# Mutational analysis of a nanobody against a Pacificibacter A/B barrel protein

The target was a stress responsive A/B barrel domain protein from Pacificibacter. The site was a mostly helical surface and its neighboring loop.

Target sequence: MIIHSVYCAIRAETEQKKIDAVFAKLEKLVTVCDGLLSFQTGPNIDLEHKSQKFTHGFVMKFDSQSALEAYAVHPDHIAAGGDLVAICEGGGDGIMVFDLAV

Starting nanobody: QVQLQESGGGLVQAGGSLRLSCAASGTISGIYFMGWYRQAPGKERELVAGIFDGDKLNYADSVKGRFTISRDNAKNTVYLQMNSLKPEDTAVYYCAVITPRSPSSGFLSDYWGQGTQVTVSS

A model of the two together, with the target as the first chain:
């Protein structure tokens, strides 16, 4: 199983409705990508003040590395990923990813 | 800037074989992924098989053992050998190439062929 964790530095001026639209596109991938088991997101409460620039994030679980690979090149993911990059400070430099095999 | 030329679709009886070909041309600074997707009427487009940079192969579970993807790196061409075809394989098959827009942007660009119909009769 792969835990795909994504953290992003969304620009402070970004409207909440735009952020919500991007995350809704990402959540819908659960219904279209085989082997994508779950999508979780929520407020970054940053209790310890250690998030640095990363204000938002989500976690996805995949049943296999092959499922994660298929997700990465799925056209709906490419579209959603582009929308995410477009609202991030520094584009792709504003995105941090961990893929943990468990 | 990337142009895709597909060939090889058609009508075949169940149990038969087809070979699809897709050649990429134009200004290609790098290929992250090249492969085949399909879309049946009323269904979502799905990945069938593809090759990542570094020669990692990916197959949909429904085609494993029946379909074989291969690549000619010198020609930026991928081939899909489809054996033991079933009526549920009936779809429009699309070739796709995925490239970075620039080395540091984080944006990906996806380029698509026109699609080729594969029809498997029972």
């Amino acid at each position: 199983m792969i835990i795909h964790s994504v953290y992003c530095a969304i620009r402070a001026e970004t409207e909440q409705k735009k952020i919500d639209a991007v995350f809704a596109k990402l959540e819908k991938l659960v219904t279209v990508c085989d082997g994508l088991l779950s999508f979780q997101t929520g407020p970054n409460i940053d209790l310890e003040h250690k998030s640095q620039k990363f204000t938002h994030g989500f976690v996805m679980k995949f049943d296999s590395q092959s499922a994660l690979e298929a997700y990465a090149v799925h056209p709906d993911h490419i579209a959603a990923g582009g929308d995410l990059v477009a609202i991030c400070e520094g584009g792709g430099d504003g995105i941090m990813v961990f893929d943990l095999a468990v | 800037q990337v142009q895709l030329q597909e060939s090889g679709g058609g009508l075949v009886q169940a149990g038969g074989s087809l070979r699809l070909s897709c050649a990429a041309s134009g200004t290609i600074s790098g290929i992250y992924f090249m492969g085949w997707y399909r879309q049946a009427p009323g269904k979502e487009r799905e990945l069938v098989a593809g090759i990542f940079d570094g020669d990692k192969l990916n197959y949909a579970d429904s085609v494993k053992g029946r379909f074989t993807i291969s690549r000619d790196n010198a020609k930026n061409t991928v081939y899909l050998q489809m054996n033991s075809l079933k009526p549920e394989d009936t779809a429009v098959y699309y070739c796709a190439v995925i490239t970075p827009r620039s080395p540091s942007s984080g944006f990906l660009s996806d380029y698509w062929g026109q699609g080729t119909q594969v029809t498997v009769s029972s």

All structures and binding effects were predicted from modelled interfaces, and none was measured. Numbering is sequential along each chain rather than by an antibody scheme. Every mutation was made in the binder, on the current lead (the best design so far).

## Trial 1: F33L, K56R, G106A

The F33L, K56R, G106A variant was compared with the starting design, and its predicted binding was worse. Phe33 in CDR1 had packed on target Val73 and Lys56 in CDR2 on target Glu69, while Gly106 in CDR3 only grazed the surface. The variant could not be placed reliably, so the cause remained unclear.

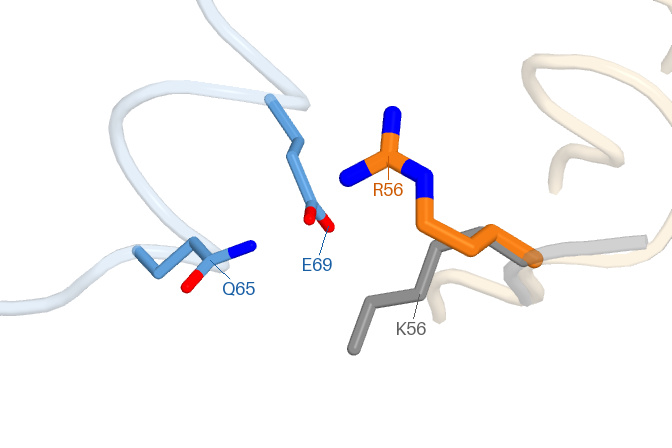
K56R near target Gln65 and Glu69, overlaid on the earlier pose, with the old side chain gray, the new one orange and target residues blue. Dashes in these pictures mark polar contacts in a single prediction; the text goes by what most predictions agree on, which may be fewer bonds.

## Trial 2: Y32F, F52V, S105P

Y32F with F52V and S105P was predicted to be a weaker binder. Tyr32 had contacted target Val73, and Phe52 in CDR2 had covered both Val73 and Glu69. The smaller valine may have left that patch exposed, although no dependable pose emerged.

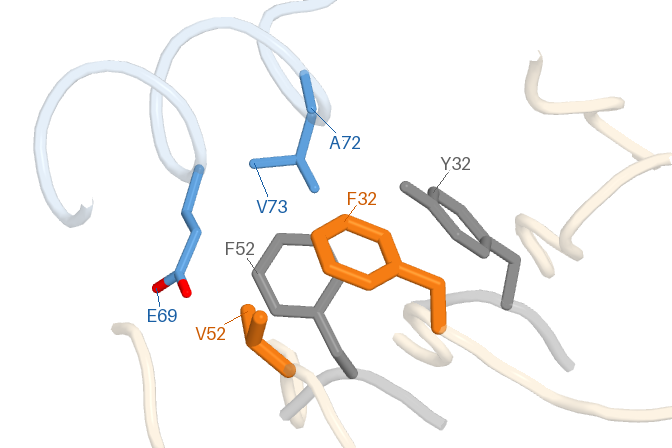
Y32F and F52V beside target Glu69, Ala72 and Val73.

## Trial 3: F52W, F107M, D110E

The computed effect of F52W, F107M and D110E was strongly unfavorable. In CDR3, Phe107 had rested on target Gly82, Val85 and Ala86, and Asp110 on target Ile78. The mutations enlarged one contacting ring, replaced another with a flexible chain and lengthened the acid, leaving the binding mode uncertain.

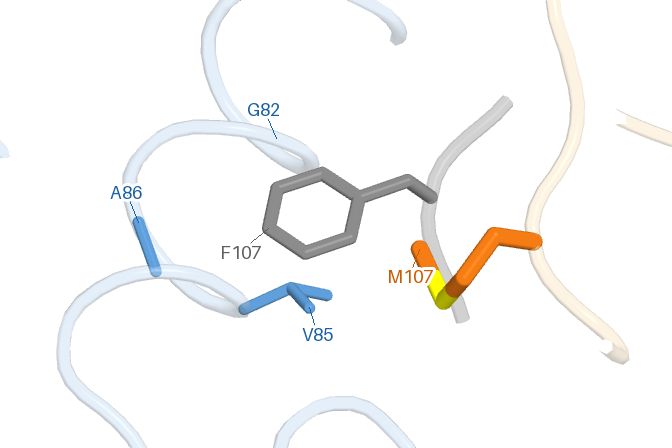
F107M overlaid on the earlier pose, with target Gly82, Val85 and Ala86.

## Trial 4: Y32F, F52Y, N58P

With Y32F, F52Y and N58P, the complex was expected to be much less stable. Asn58 in CDR2 had hydrogen-bonded to target Glu69 and the Ser66 backbone. Proline cannot donate such bonds and may have distorted its strand, but the model was too uncertain to confirm this.

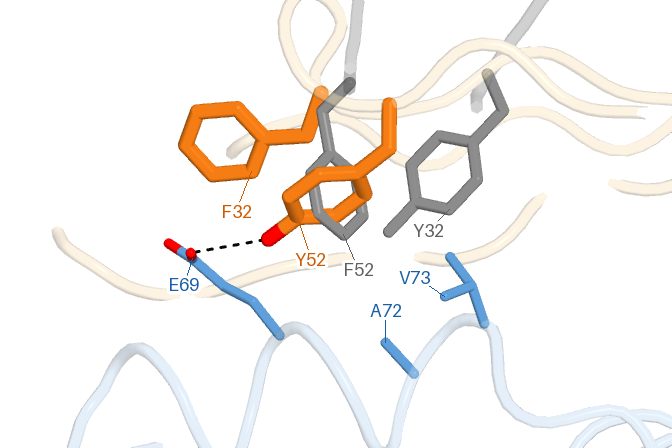
F52Y and Y32F near target Glu69, Ala72 and Val73.

## Trial 5: G54S

The predicted effect of G54S was stronger binding, and the variant became the current lead. Neither residue at this CDR2 position made steady contact, but the pose shifted. Binder Lys56 traded packing on target Glu69 for a hydrogen bond to Ser66, Arg101 reached target Gly92, and Phe107 reached target Ile95. Binder Tyr32 and Leu47 lost their packing on target Val73 and Ala70, respectively. Serine may have acted indirectly, by restricting the loop's conformation.

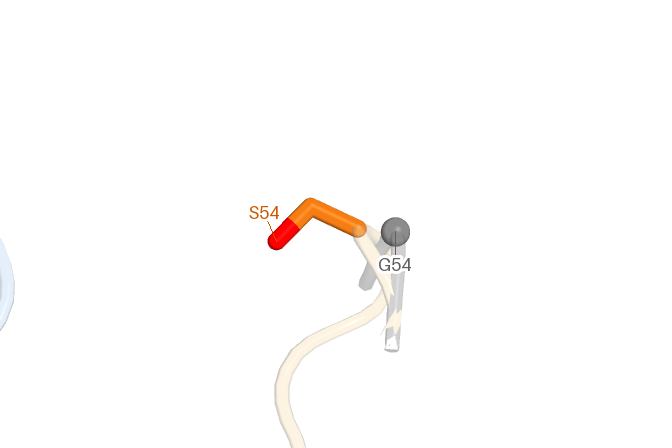
G54S, with the old binder overlaid on the new pose and no target residue near enough to draw.

## Trial 6: N58L, S102R, D110L

Against the current lead, N58L with S102R and D110L was judged better in predicted binding, and all three were kept. Asn58 had by then only brushed target Val73, whereas Leu58 packed on target Glu69 and Ala70. Position 110 moved from target Ile78 to Pro75, and position 102 remained without steady contact. Both leucines plausibly suited these largely nonpolar surfaces, though their contributions were not separated.

The pose shifted again, undoing the contacts gained in trial 5. Binder Lys56 returned to target Glu69, and Phe107 settled onto target His77 and Ile78.

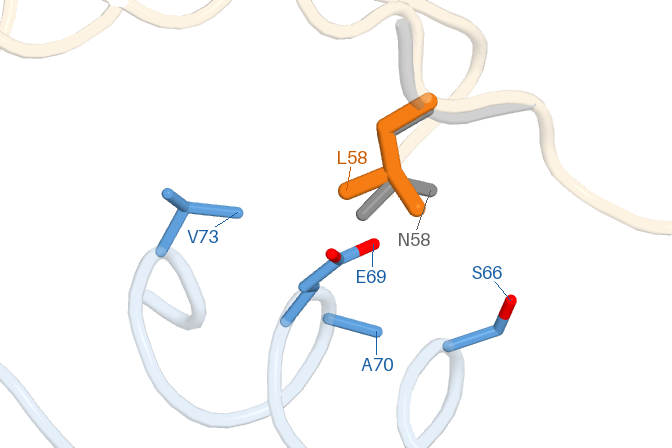
N58L with target Ser66, Glu69, Ala70 and Val73, the old binder overlaid on the new pose.

## Trial 7: F52V, I98F, L108I

As a variant of the current lead, F52V with I98F and L108I was a far weaker predicted binder. In CDR3, Ile98 had bridged target Val73 and Ile78, with Leu108 also on Ile78. The new side chains remained hydrophobic yet gave no reliable pose, suggesting that shape mattered too.

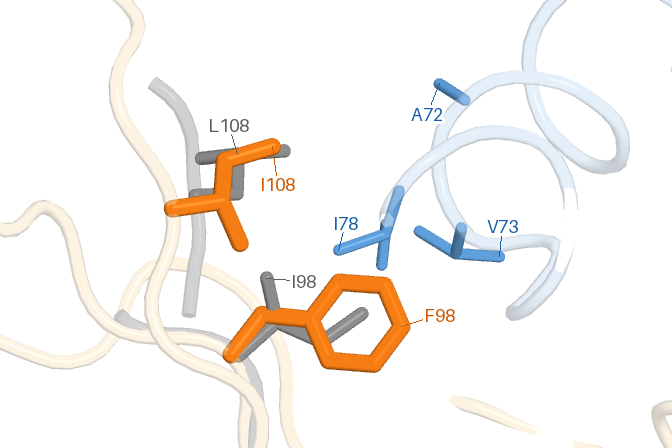
I98F and L108I overlaid on the earlier pose, near target Ala72, Val73 and Ile78.

## Trial 8: Y32I, S104Q, F107T

Y32I, S104Q and F107T together were computed to be highly unfavorable. Phe107 had spanned target His77, Ile78, Gly81, Gly82 and Val85, whereas Thr107 only skimmed Gly82 and Val85. Positions 32 and 104 were marginal before and after, so losing the ring was the likeliest cause. Glycines leave a flat stretch of helix that a broad ring can cover.

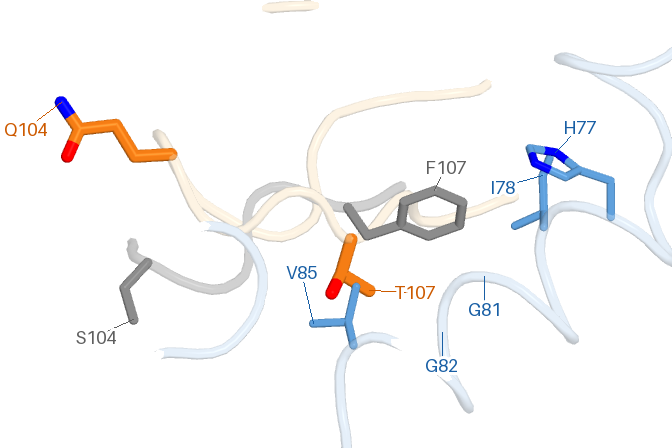
F107T and S104Q with target His77, Ile78, Gly81, Gly82 and Val85.

## Trial 9: F52V, I98L, L108G

On acquiring F52V, I98L and L108G, the binder was expected to form a far less stable complex. No trustworthy pose was found. The mutations shrank or reshaped side chains covering target Val73 and Ile78, and glycine left none at position 108.

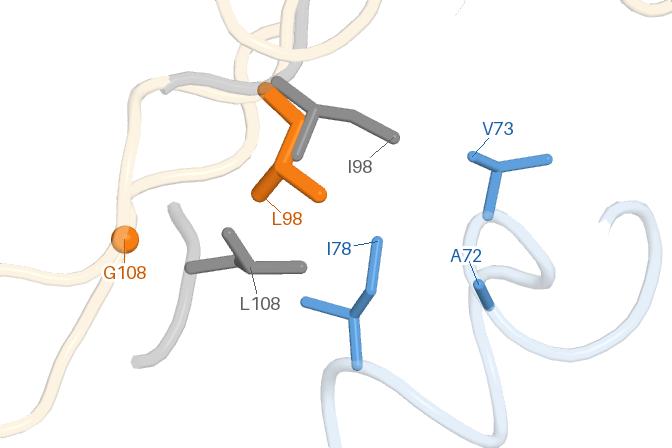
I98L and L108G overlaid on the earlier pose, beside target Ala72, Val73 and Ile78.

## Trial 10: F52P, I98D, F107Y

The predicted result of F52P, I98D and F107Y was much weaker binding. Aspartate would put a charge between nonpolar target Val73 and Ile78, proline removed the ring at 52, and tyrosine added a hydroxyl at 107. The pose was unresolved, and any of these could have contributed.

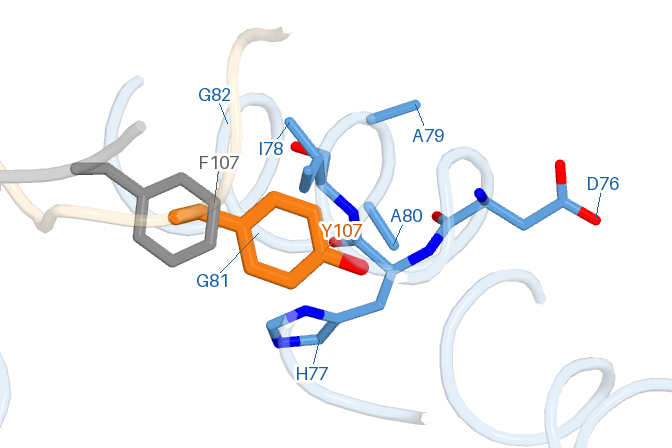
F107Y overlaid on the earlier pose, along target Asp76 to Gly82.

## Trial 11: F52I, I98A, L110T

The F52I, I98A, L110T variant was judged far worse than the current lead in modelled binding. Each mutation shrank a side chain that had packed on target Val73, Ile78 or Pro75. Lost nonpolar coverage was plausible, although no firm placement was obtained.

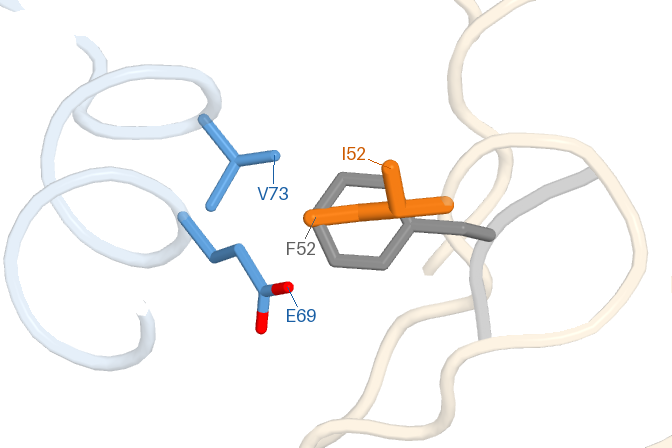
F52I beside target Glu69 and Val73.

## Trial 12: F107L

F107L alone made a weaker predicted binder. Leucine kept target Val85 but lost the packing on His77, Ile78, Gly81 and Gly82. This isolated change indicated that hydrophobicity did not substitute for the ring's breadth.

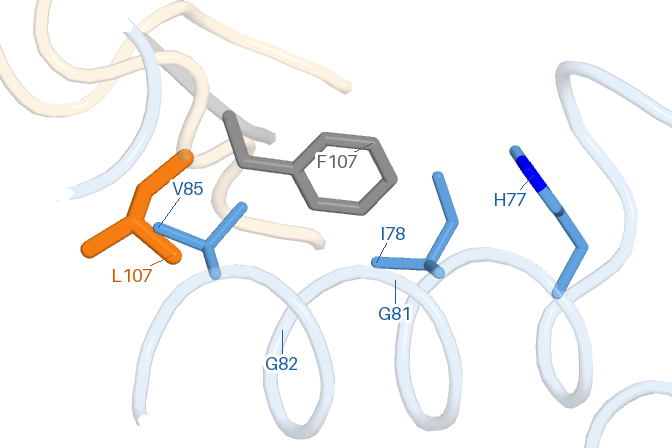
F107L with target His77, Ile78, Gly81, Gly82 and Val85.

## Trial 13: K56R, S105G, L108K

K56R, S105G and L108K were computed to be favorable together and were carried forward. Arg56 retained lysine's packing and salt bridge with target Glu69. Ser105 had lacked steady contact, but Gly105 formed a backbone-to-backbone hydrogen bond with target Gly92, perhaps through greater flexibility. Lys108 still packed on target Ile78, as its long carbon chain allowed, and added a hydrogen bond to the target Ala72 backbone. The new bonds may explain the gain, but no mutation was tested alone.

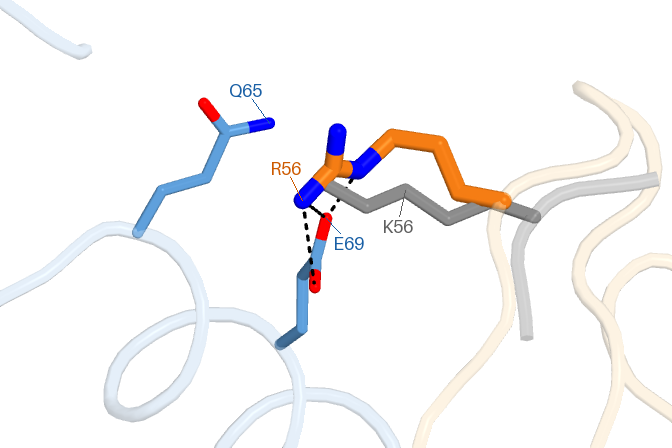
K56R near target Gln65 and Glu69.

## Trial 14: F33V, F52W, I98L

Given F33V, F52W and I98L, the complex was predicted to be far less stable. All three original residues had packed on target Val73. Changing them together probably disrupted the fit around it, though the variant yielded no usable pose.

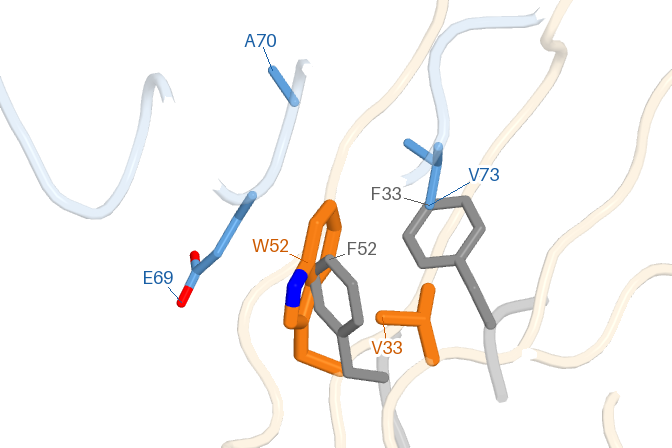
F52W and F33V with target Glu69, Ala70 and Val73.

## Trial 15: R56K, F107L, K108L

The computed effect of R56K, F107L and K108L was much weaker binding. Lys56 preserved the salt bridge to target Glu69, but Leu107 covered only target Gly82 and Val85. Leu108 lost the bond to target Ala72 and hardly met Ile78. Both leucines thus withdrew from Ile78, possibly compounding the loss seen with F107L alone.

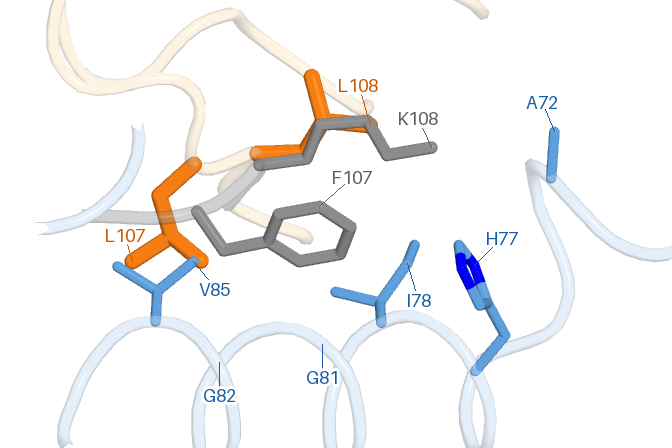
F107L and K108L near target Ala72, His77, Ile78, Gly81, Gly82 and Val85.

## Trial 16: F52V, I98L, L110F

Compared with the current lead, F52V with I98L and L110F was far worse in predicted binding. It again altered the packing around target Val73 and replaced the leucine on target Pro75 with a ring. Without a credible pose, that ring's effect could not be assessed.

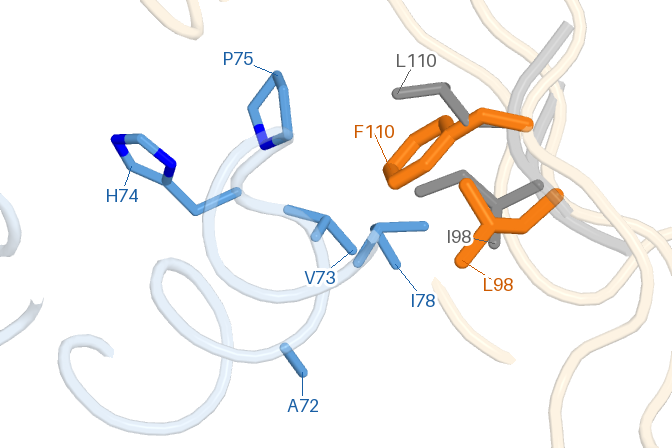
L110F and I98L overlaid on the earlier pose, along target Ala72 to Pro75 and Ile78.

## Trial 17: F33Y, R102Y, K108R

The F33Y, R102Y, K108R variant was modelled as a much weaker binder. Tyr33 still packed on target Val73, and position 102 still made no steady contact. Arg108 kept target Ile78 but lost the hydrogen bond to Ala72, suggesting that positive charge alone was insufficient. That loss may not explain so large a decline.

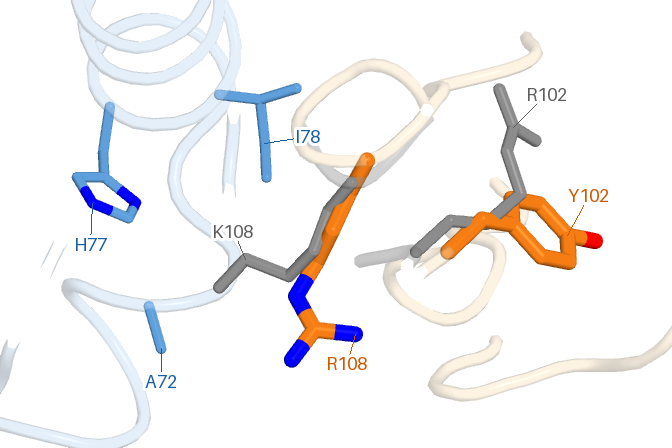
K108R and R102Y with target Ala72, His77 and Ile78.

## Trial 18: I98P

I98P alone was predicted to be strongly unfavorable, and no reliable pose remained. Proline removed the branched side chain bridging target Val73 and Ile78. It also lacks a backbone NH, so distortion of the CDR3 base was another possible cause.

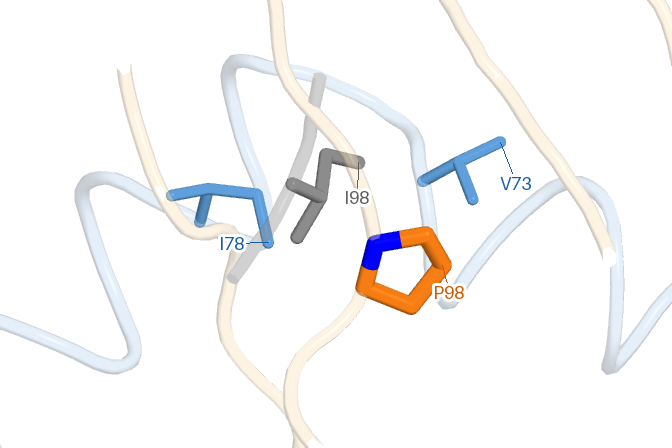
I98P near target Val73 and Ile78.

## Final design

The best design came from trial 13 and carried G54S, K56R, N58L, S102R, S105G, L108K and D110L. Its interface was modelled with confidence, and its predicted binding was far better than at the start.

Final sequence: QVQLQESGGGLVQAGGSLRLSCAASGTISGIYFMGWYRQAPGKERELVAGIFDSDRLLYADSVKGRFTISRDNAKNTVYLQMNSLKPEDTAVYYCAVITPRRPSGGFKSLYWGQGTQVTVSS

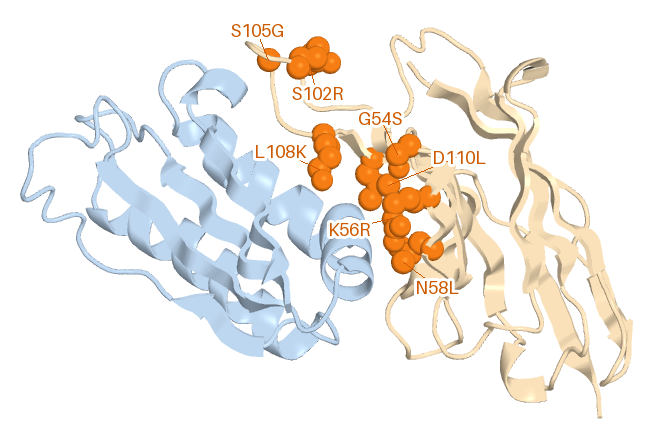
The final complex, with the target pale blue, the binder pale orange and mutated side chains as orange spheres.

## What the predictions favored

The predictions favored a nonpolar core, with binder Phe33, Phe52 and Ile98 around target Val73 and the broad Phe107 ring over target Ile78, Gly81, Gly82 and Val85. Binder Leu58 covered target Glu69 and Ala70. Leu110 and framework Tyr37 and Trp112 covered target Pro75, with Tyr37 also bonding to the Val73 backbone.

Around this core, the favored design placed a positive side chain at 56 against target Glu69 and a lysine at 108 reaching the target Ala72 backbone. Binder Arg101 and Gly105 bonded to the backbone of target Gly92, and Pro103 to that of Asp93. Ser54 was predicted to help without steady contact.

The clearest changes to avoid were a smaller side chain at 107 and proline at 98. Every variant replacing Phe33, Phe52 or Ile98 was predicted to bind worse, although only I98P was tested alone.